Nanobody variants against a PFL_4709 family protein

The site on this target, a PFL_4709 family integrating conjugative element protein from Comamonadaceae, posed a mixed chemical problem. Its strands offered backbone groups for hydrogen bonding, its leucines and proline offered nonpolar surface, and among them lay both acidic and basic side chains. A binder had to cover this surface without leaving polar groups buried and unpaired.

Target sequence: MNSFHRRALVSFALLPALIVARQVRAQAAAPILLFKVVSPRDDVVVGIEAAQLGAGATPPVQRLAAMLADKGQLTLWQYASQHGEGGALVQAPLRQVVVFRNELLRIEPYTTPLAIKAPGAAK

Starting nanobody: EVQLVESGGGVVQPGRSLRLSCAASGFTISRSSMHWVRQAPGKGLEWIGNINFRGRTDYNPSLKSLVTISRDDSTNTLYLQMNSLRAEDTAIYYCARELNRRGDDEMNFAYWGKGTLVTVSS

Predicted starting complex, target first:
């Protein structure tokens, strides 16, 4: 049980689906958090891996805003709704954009019923 | 604050018609491209159609004979009329506001409603 770090910590040996489900969940791709970047001219949806925001009690939107304030600019994936197989819609990375710190810019959480695709997995 | 609130869902018998509403606030719907999207149980989300800022409609070809999208600018409300409903039309129906896009391979749905459930059942 203890030797499968590549599959994540919460492994219970090779037990049936229950253990595999916990292990799979721990090994799942890092969740993508979506945010709306609101400016005087436009609203853009961007995404970042939750792990890139670090840990803490502060809400993720505040951590992203603090990161932008600290670095002055961030390169993030812009997300858009795109047609997939059979006309089904997904929220997928469209292009990378640079978001500059700006006193007129606001970052808000964004939610969608669409499945969210990670960069590089959306091919 | 932009909000979209769908209503008009419920249980309806096959063969009947149903009109869904999407009440919009915080923006003027006649200046946006507004969309309807649905998700049947166990399925991906299916685009139904839109009405653009000029009032032109475009529809999913597989649904075109069954649906009509309209809006009432005086009440800032988007509508979906559905006719001859079938069991496969059971789904959660969402309205969405699109920003800054034309074409089918890129849509900026910056705002979504919470959805309204339609169940077609005898």
């Amino acid at each position: 049980m203890n030797s499968f770090h590549r599959r994540a910590l919460v492994s219970f040996a090779l037990l049936p689906a229950l253990i595999v489900a916990r292990q799979v969940r721990a090994q799942a791709a890092a969740p993508i958090l979506l945010f709306k970047v609101v400016s005087p001219r436009d609203d853009v949806v961007v995404g970042i891996e939750a792990a890139q925001l670090g840990a803490g009690a502060t809400p993720p939107v505040q951590r992203l805003a603090a990161m932008l304030a600290d670095k002055g600019q961030l390169t993030l994936w812009q997300y858009a709704s795109q047609h997939g197989e059979g006309g089904a819609l997904v929220q997928a990375p469209l292009r990378q954009v640079v978001v500059f710190r700006n006193e007129l810019l606001r970052i808000e959480p964004y939610t969608t019923p669409l499945a969210i695709k990670a960069p590089g997995a959306a091919k | 604050e932009v909000q979209l609130v769908e209503s008009g869902g419920g249980v309806v018998q096959p063969g009947r018609s149903l009109r869904l509403s999407c009440a919009a606030s915080g923006f003027t719907i006649s200046r946006s491209s507004m969309h309807w999207v649905r998700q049947a149980p166990g399925k991906g989300l299916e685009w139904i159609g839109n009405i653009n800022f000029r009032g032109r409609t475009d529809y999913n070809p597989s649904l075109k004979s069954l649906v009509t999208i309209s809006r009432d600018d005086s009440t800032n409300t988007l509508y979906l009329q559905m006719n001859s409903l079938r069991a496969e039309d059971t789904a959660i129906y969402y309205c969405a506001r699109e920003l800054n896009r034309r074409g089918d391979d890129e849509m900026n749905f910056a705002y979504w409603g919470k959805g309204t459930l339609v169940t077609v059942s005898s």

All structures and binding changes described here were predicted by computation, and none was observed experimentally. Residues are numbered sequentially along each chain, without an antibody numbering scheme.

In the starting model, the nanobody's framework residues Val37, Leu45, Trp47 and Trp112 covered a patch around the target's Leu89, Pro113 and Leu114, while CDR3 reached the target's Lys36, Asp42, Asp43 and Ser81. At each step, a script made one or more swaps in the template, meaning the best design so far, and the variant was compared with it.

1. Phe109Leu, in CDR3, gave a predicted gain and became the template. Like the phenylalanine, the leucine rested against the target's Ser81 and hydrogen-bonded through its backbone to the target's Tyr110. Next door, the binder's Ala110 lost a backbone hydrogen bond to the target's Lys36. A smaller side chain may have fitted more easily, but the contacts did not explain the gain.

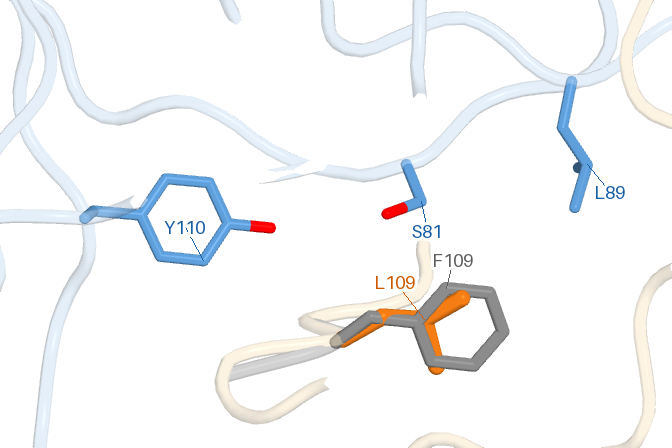
Phe109Leu with target Ser81, Leu89 and Tyr110; in the close-ups, the old side chain is gray, the new one orange and the target's residues blue. Throughout, dashed lines are the polar contacts of just the one model drawn; the text counts only contacts that most of the models share.

2. Leu99Ile + Asn100Asp, both in CDR3, left predicted affinity about the same, and the template was kept. Leu99 had lain against the target's Asp43, which isoleucine only grazed. Asn100 had only brushed the target's Asp42 and Asp43, and aspartate made no lasting contact. Apparently this stretch contributed little in this template.

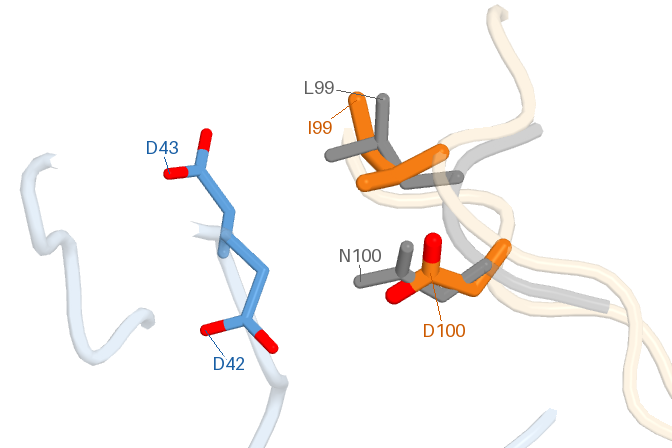
Leu99Ile + Asn100Asp with target Asp42 and Asp43.

3. Arg102Tyr + Asn108Lys, also in CDR3, was predicted to weaken binding greatly. In the template, Arg102 had no stable partner on the target, and Asn108 lightly touched the target's Asp43, Val45 and Tyr79. The variant could not be placed reliably, so its contacts were unknown, and this step alone could not separate the swaps.

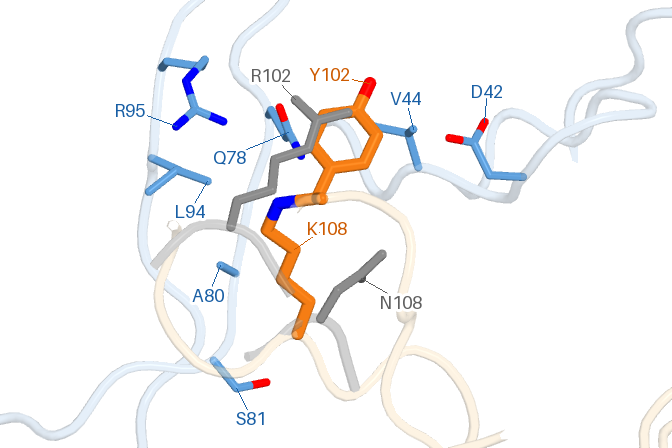
Arg102Tyr + Asn108Lys laid onto the template's pose, with target residues including Asp42, Gln78, Ala80 and Arg95.

4. Asn108Lys alone brought a large predicted loss. Again the model settled on no trustworthy arrangement, so the lysine was enough to do the damage without the swap at 102. Although the asparagine's contacts had been light, it may have occupied a space too confined for a long, charged side chain.

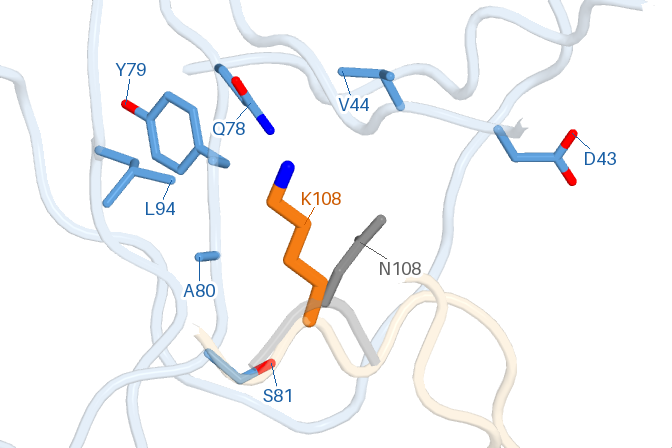
Asn108Lys laid onto the template's pose, with target residues including Asp43, Tyr79, Ala80 and Ser81.

5. With Asp105Ile, in the middle of CDR3, predicted affinity fell sharply. The aspartate had made no persistent contact with the target, and the variant's placement was uncertain, so contacts offered no explanation. Aspartate often stabilizes turns, and a branched, nonpolar replacement might have changed the loop's shape.

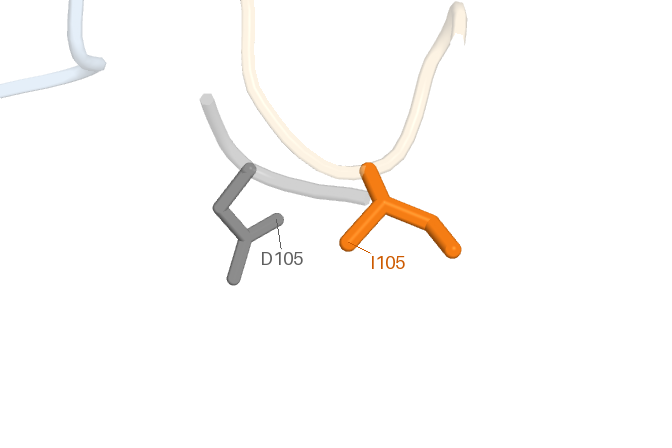
Asp105Ile laid onto the template's pose, with no target residue near enough to draw.

6. Met107Val + Ala110Met, in CDR3, produced a predicted loss. Met107 had paired backbone to backbone with the target's Ser81 and leaned on that residue and Leu89, while Ala110 skimmed the target's Lys36, Val45 and Tyr110. No dependable pose emerged for the variant. Valine may have disturbed the pairing, or methionine may have crowded the interface, but neither swap was tested alone.

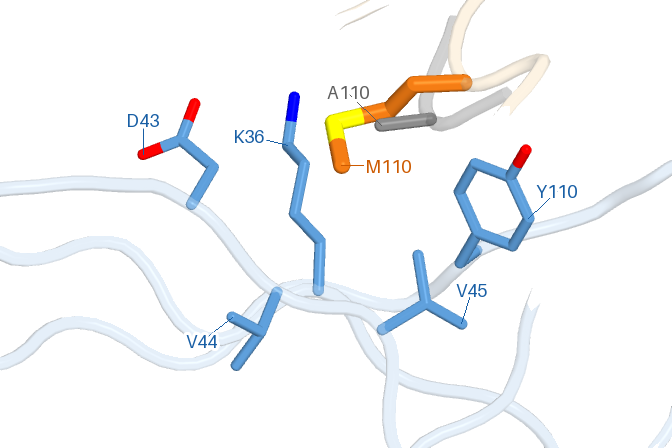
Ala110Met with target Lys36, Asp43, Val44, Val45 and Tyr110.

7. Gly103Arg, in CDR3, was predicted to strengthen binding and was carried forward. Glycine had not engaged the target, whereas arginine lay against the target's Arg95, bringing like charges close. The binder's Glu106 also gained a salt bridge to that same Arg95. The added packing and ion pair plausibly outweighed the repulsion.

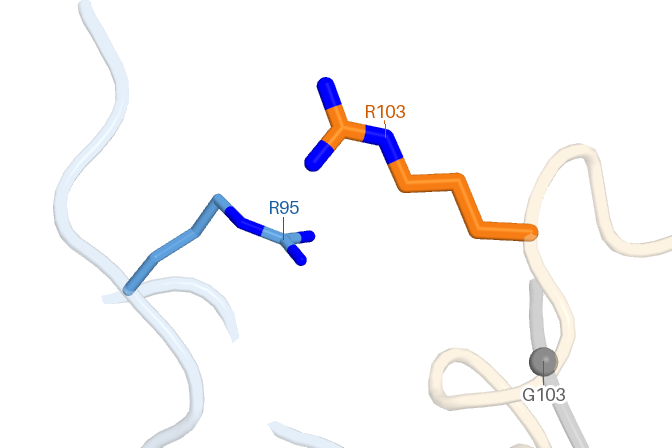
Gly103Arg with target Arg95, the old binder laid onto the new pose.

8. Arg31Asp + Glu98Asn, in CDR1 and CDR3 respectively, gave a large predicted gain, and both swaps entered the template. Neither position held a contact with the target before or after, so the effect looked indirect. The binder's Leu99 now met the target's Val45, and Asn100 settled against the target's Asp42 and hydrogen-bonded to the Asp43 backbone. The charge of the binder's Arg103 no longer sat close to that of the target's Arg95, although Trp112 lost its hold on the target's Thr112. Removing an acid at 98 may have helped the loop approach the target's aspartates, but the credit belonged to the pair.

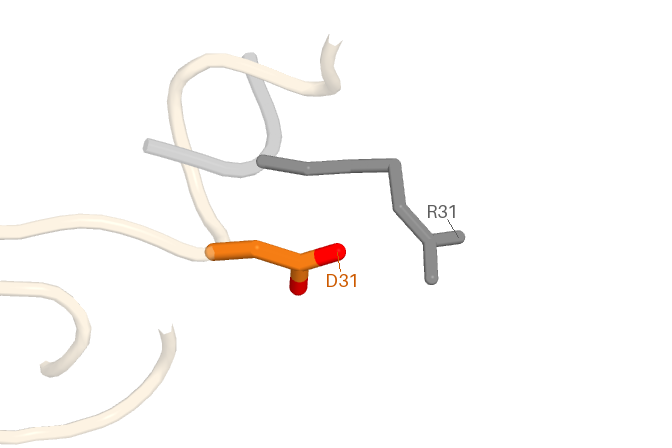
Arg31Asp, with no target residue within drawing distance.

9. Asn108Phe caused a steep fall in predicted affinity. In this template, the asparagine touched the target's Ala80 and hydrogen-bonded to its Tyr79 backbone and to Gln91. Phenylalanine lay along the target's Gln78, Tyr79 and Ala80 but could make neither bond. A bulky ring seemed poorly suited to this partly polar niche.

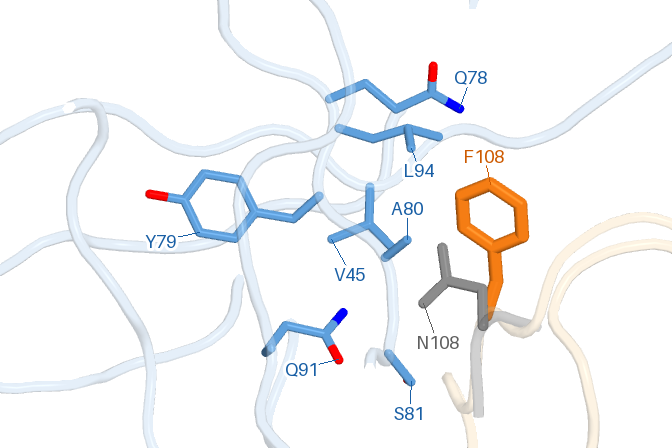
Asn108Phe with target residues including Gln78, Tyr79, Ala80 and Gln91.

10. Asn100His was predicted to weaken binding severely. Histidine hydrogen-bonded to the target's Asp42 but gave up asparagine's packing there and its bond to the Asp43 backbone. The binder's Leu99 also left the target's Val45, and Glu106 lost its salt bridge to the target's Arg95, suggesting that the ring shifted more of the loop.

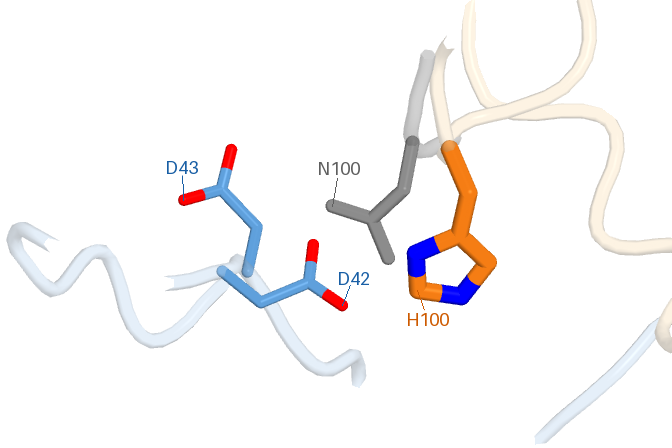
Asn100His with target Asp42 and Asp43.

11. Asn98Asp led to a large predicted loss. Neither side chain engaged the target, yet the binder's Leu99 lost the target's Val45, and Asn100 lost its contacts with the target's Asp42 and Asp43. These were the contacts gained in step 8. Since the two side chains are nearly the same shape, negative charge at 98 was the likely cause.

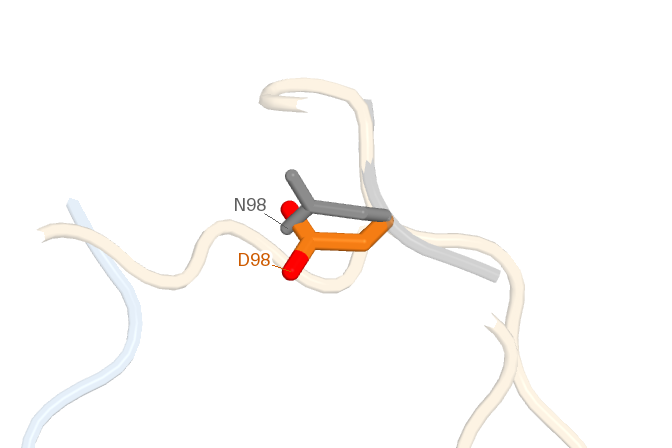
Asn98Asp, with no target residue close enough to show.

12. Predicted affinity fell with Tyr111Trp, at the end of CDR3. Tyrosine had hydrogen-bonded to the target's Lys36, which tryptophan scarcely reached. The binder's Leu99, Glu106 and Ala110 also lost their respective interactions with the target's Val45, Arg95 and Tyr110, as though the larger ring had displaced the loop.

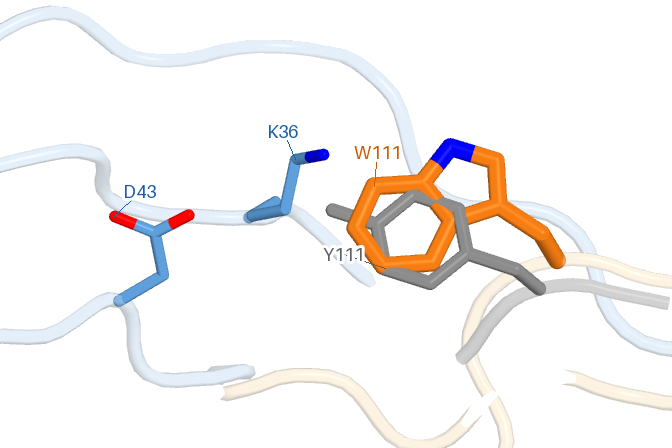
Tyr111Trp with target Lys36 and Asp43.

13. Tyr111Lys made little difference to predicted binding, so tyrosine stayed. Lysine found no steady partner, and both the bond to the target's Lys36 and the contact of the binder's Leu99 with the target's Val45 disappeared. These interactions therefore seemed dispensable, and tryptophan's cost more probably came from its bulk and wider disturbance.

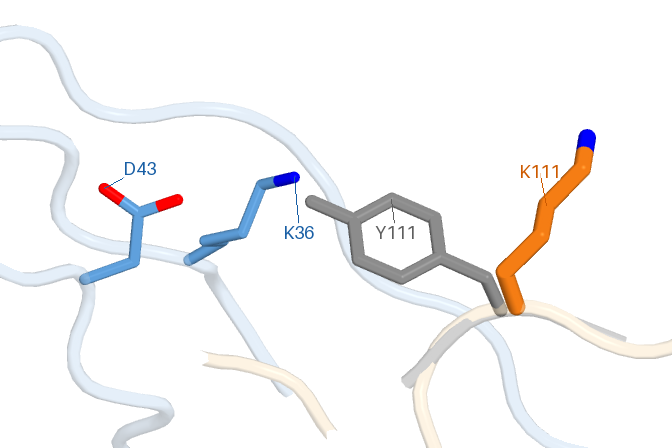
Tyr111Lys with target Lys36 and Asp43.

14. Asn98Asp + Ala110Gly gave a predicted loss. The binder's Leu99 and Asn100 shed the same contacts as in step 11, and Arg103 again brought its charge near the target's Arg95. Glycine traded alanine's packing against the target's Tyr110 for a backbone hydrogen bond to Lys36, while the binder's Leu109 and Tyr111 gained packing against the target's Ser81 and Lys36. The loss was milder than with Asn98Asp alone, so glycine may have compensated in part.

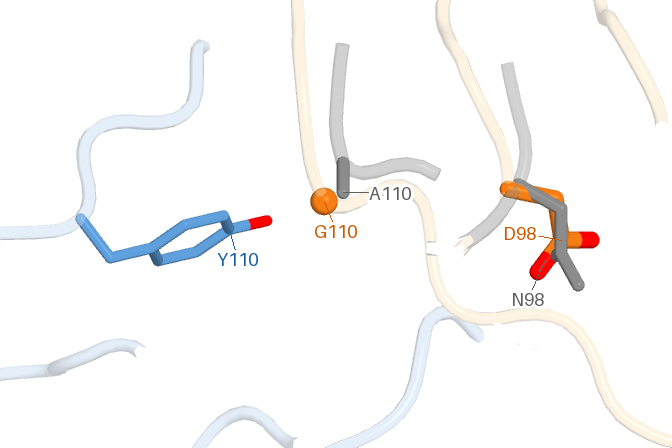
Asn98Asp + Ala110Gly with target Tyr110.

15. With Asn108Leu, predicted affinity fell a long way. Leucine nestled against the target's Val45, Tyr79 and Ala80 but forfeited the hydrogen bonds to the target's Tyr79 backbone and Gln91. As with phenylalanine, added nonpolar contact apparently could not make up for replacing a small, polar residue.

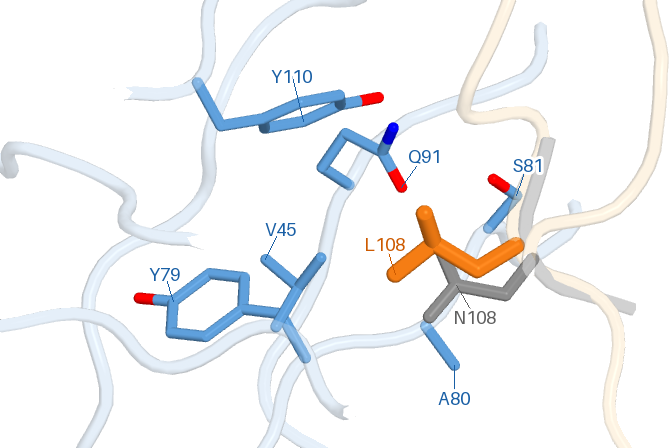
Asn108Leu with target residues including Val45, Tyr79, Ala80 and Gln91.

16. Phe53Tyr + Asn98Asp, in CDR2 and CDR3, was predicted to weaken binding greatly. Neither position had a lasting target contact in either design. The binder's Asn108 picked up the target's Val45, but Leu99 came away from the target's Val44 and Val45, and Asn100 from its packing against Asp42. Asp98 had been similarly costly alone, so the tyrosine's own effect remained unclear.

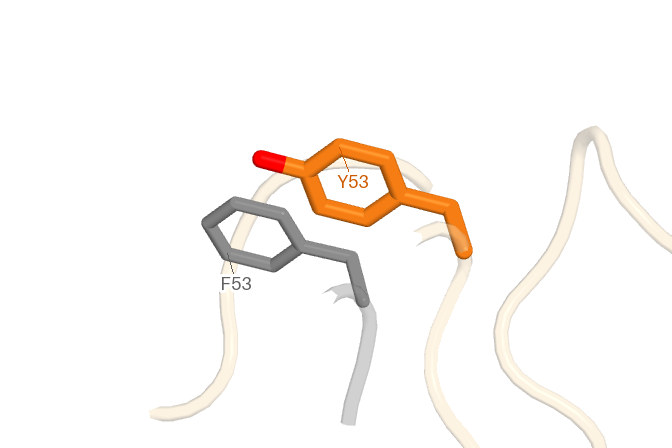
Phe53Tyr, with no target residue near enough to appear.

17. Predicted affinity rose with Ser32Tyr + Asn108Thr, and the variant became the template. Position 32, in CDR1, made no stable target contact with either side chain. Threonine sat against the target's Val45, giving up asparagine's contacts with the target's Tyr79, Ala80 and Gln91. The hydrogen bonds of Asn108 were thus not essential here, and compactness may have been what separated threonine from lysine, phenylalanine and leucine. Neither swap was isolated, so the gain could not be assigned to one.

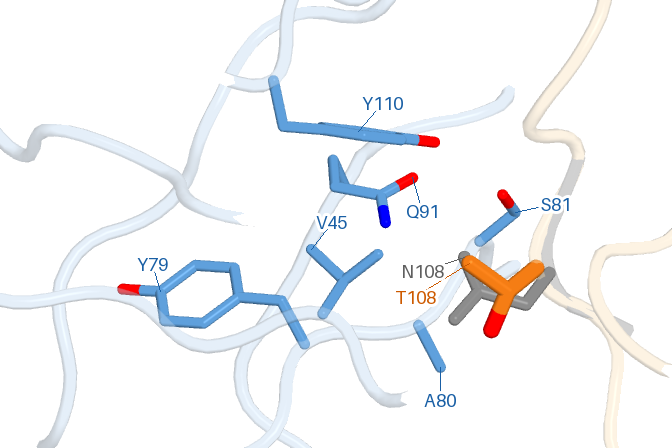
Asn108Thr with target residues including Val45, Tyr79, Ala80 and Gln91.

The best design overall carried Arg31Asp + Ser32Tyr + Glu98Asn + Gly103Arg + Asn108Thr + Phe109Leu. It showed a large predicted gain over the start, and its interface was modelled with confidence.

Final nanobody: EVQLVESGGGVVQPGRSLRLSCAASGFTISDYSMHWVRQAPGKGLEWIGNINFRGRTDYNPSLKSLVTISRDDSTNTLYLQMNSLRAEDTAIYYCARNLNRRRDDEMTLAYWGKGTLVTVSS

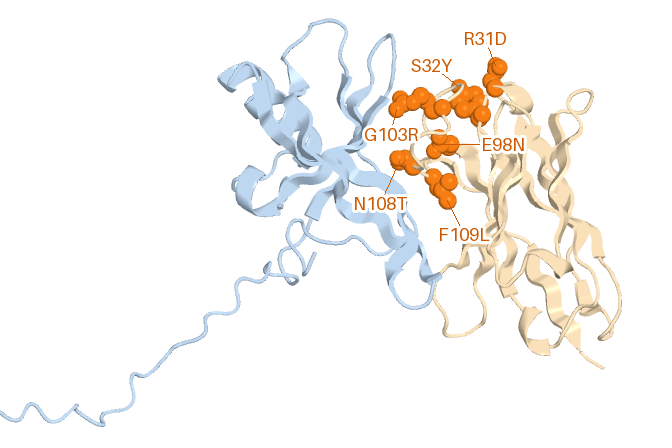
The whole final complex, with the target pale blue, the binder pale orange and the side chains that differ from the start as orange spheres.

The favored design kept a nonpolar framework face, with Val37, Leu45, Trp47 and Trp112 covering the target's His83, Leu89, Pro113 and Leu114, although these positions were never varied. Backbone hydrogen bonds tied the binder's Leu45 to the target's Leu89, and its Met107 and Leu109 to the target's Ser81.

In CDR3, the predictions favored Leu99 and Asn100 held against the target's stretch from Asp42 to Val44, supported by a neutral asparagine at 98. They also favored complementary charges: in the final model, the binder's Arg103 formed a salt bridge with the target's Asp42, and Glu106 formed one with the target's Arg95. Binder position 108 suited a small, polar side chain, 109 preferred leucine to phenylalanine, and 111 accepted tyrosine or lysine. The predictions argued against an acid at 98, histidine at 100, lysine or larger nonpolar residues at 108, tryptophan at 111, and valine at 107 combined with methionine at 110. They also favored keeping Asp105 over isoleucine, a reminder that a loop residue with no steady target contact is not necessarily free to change.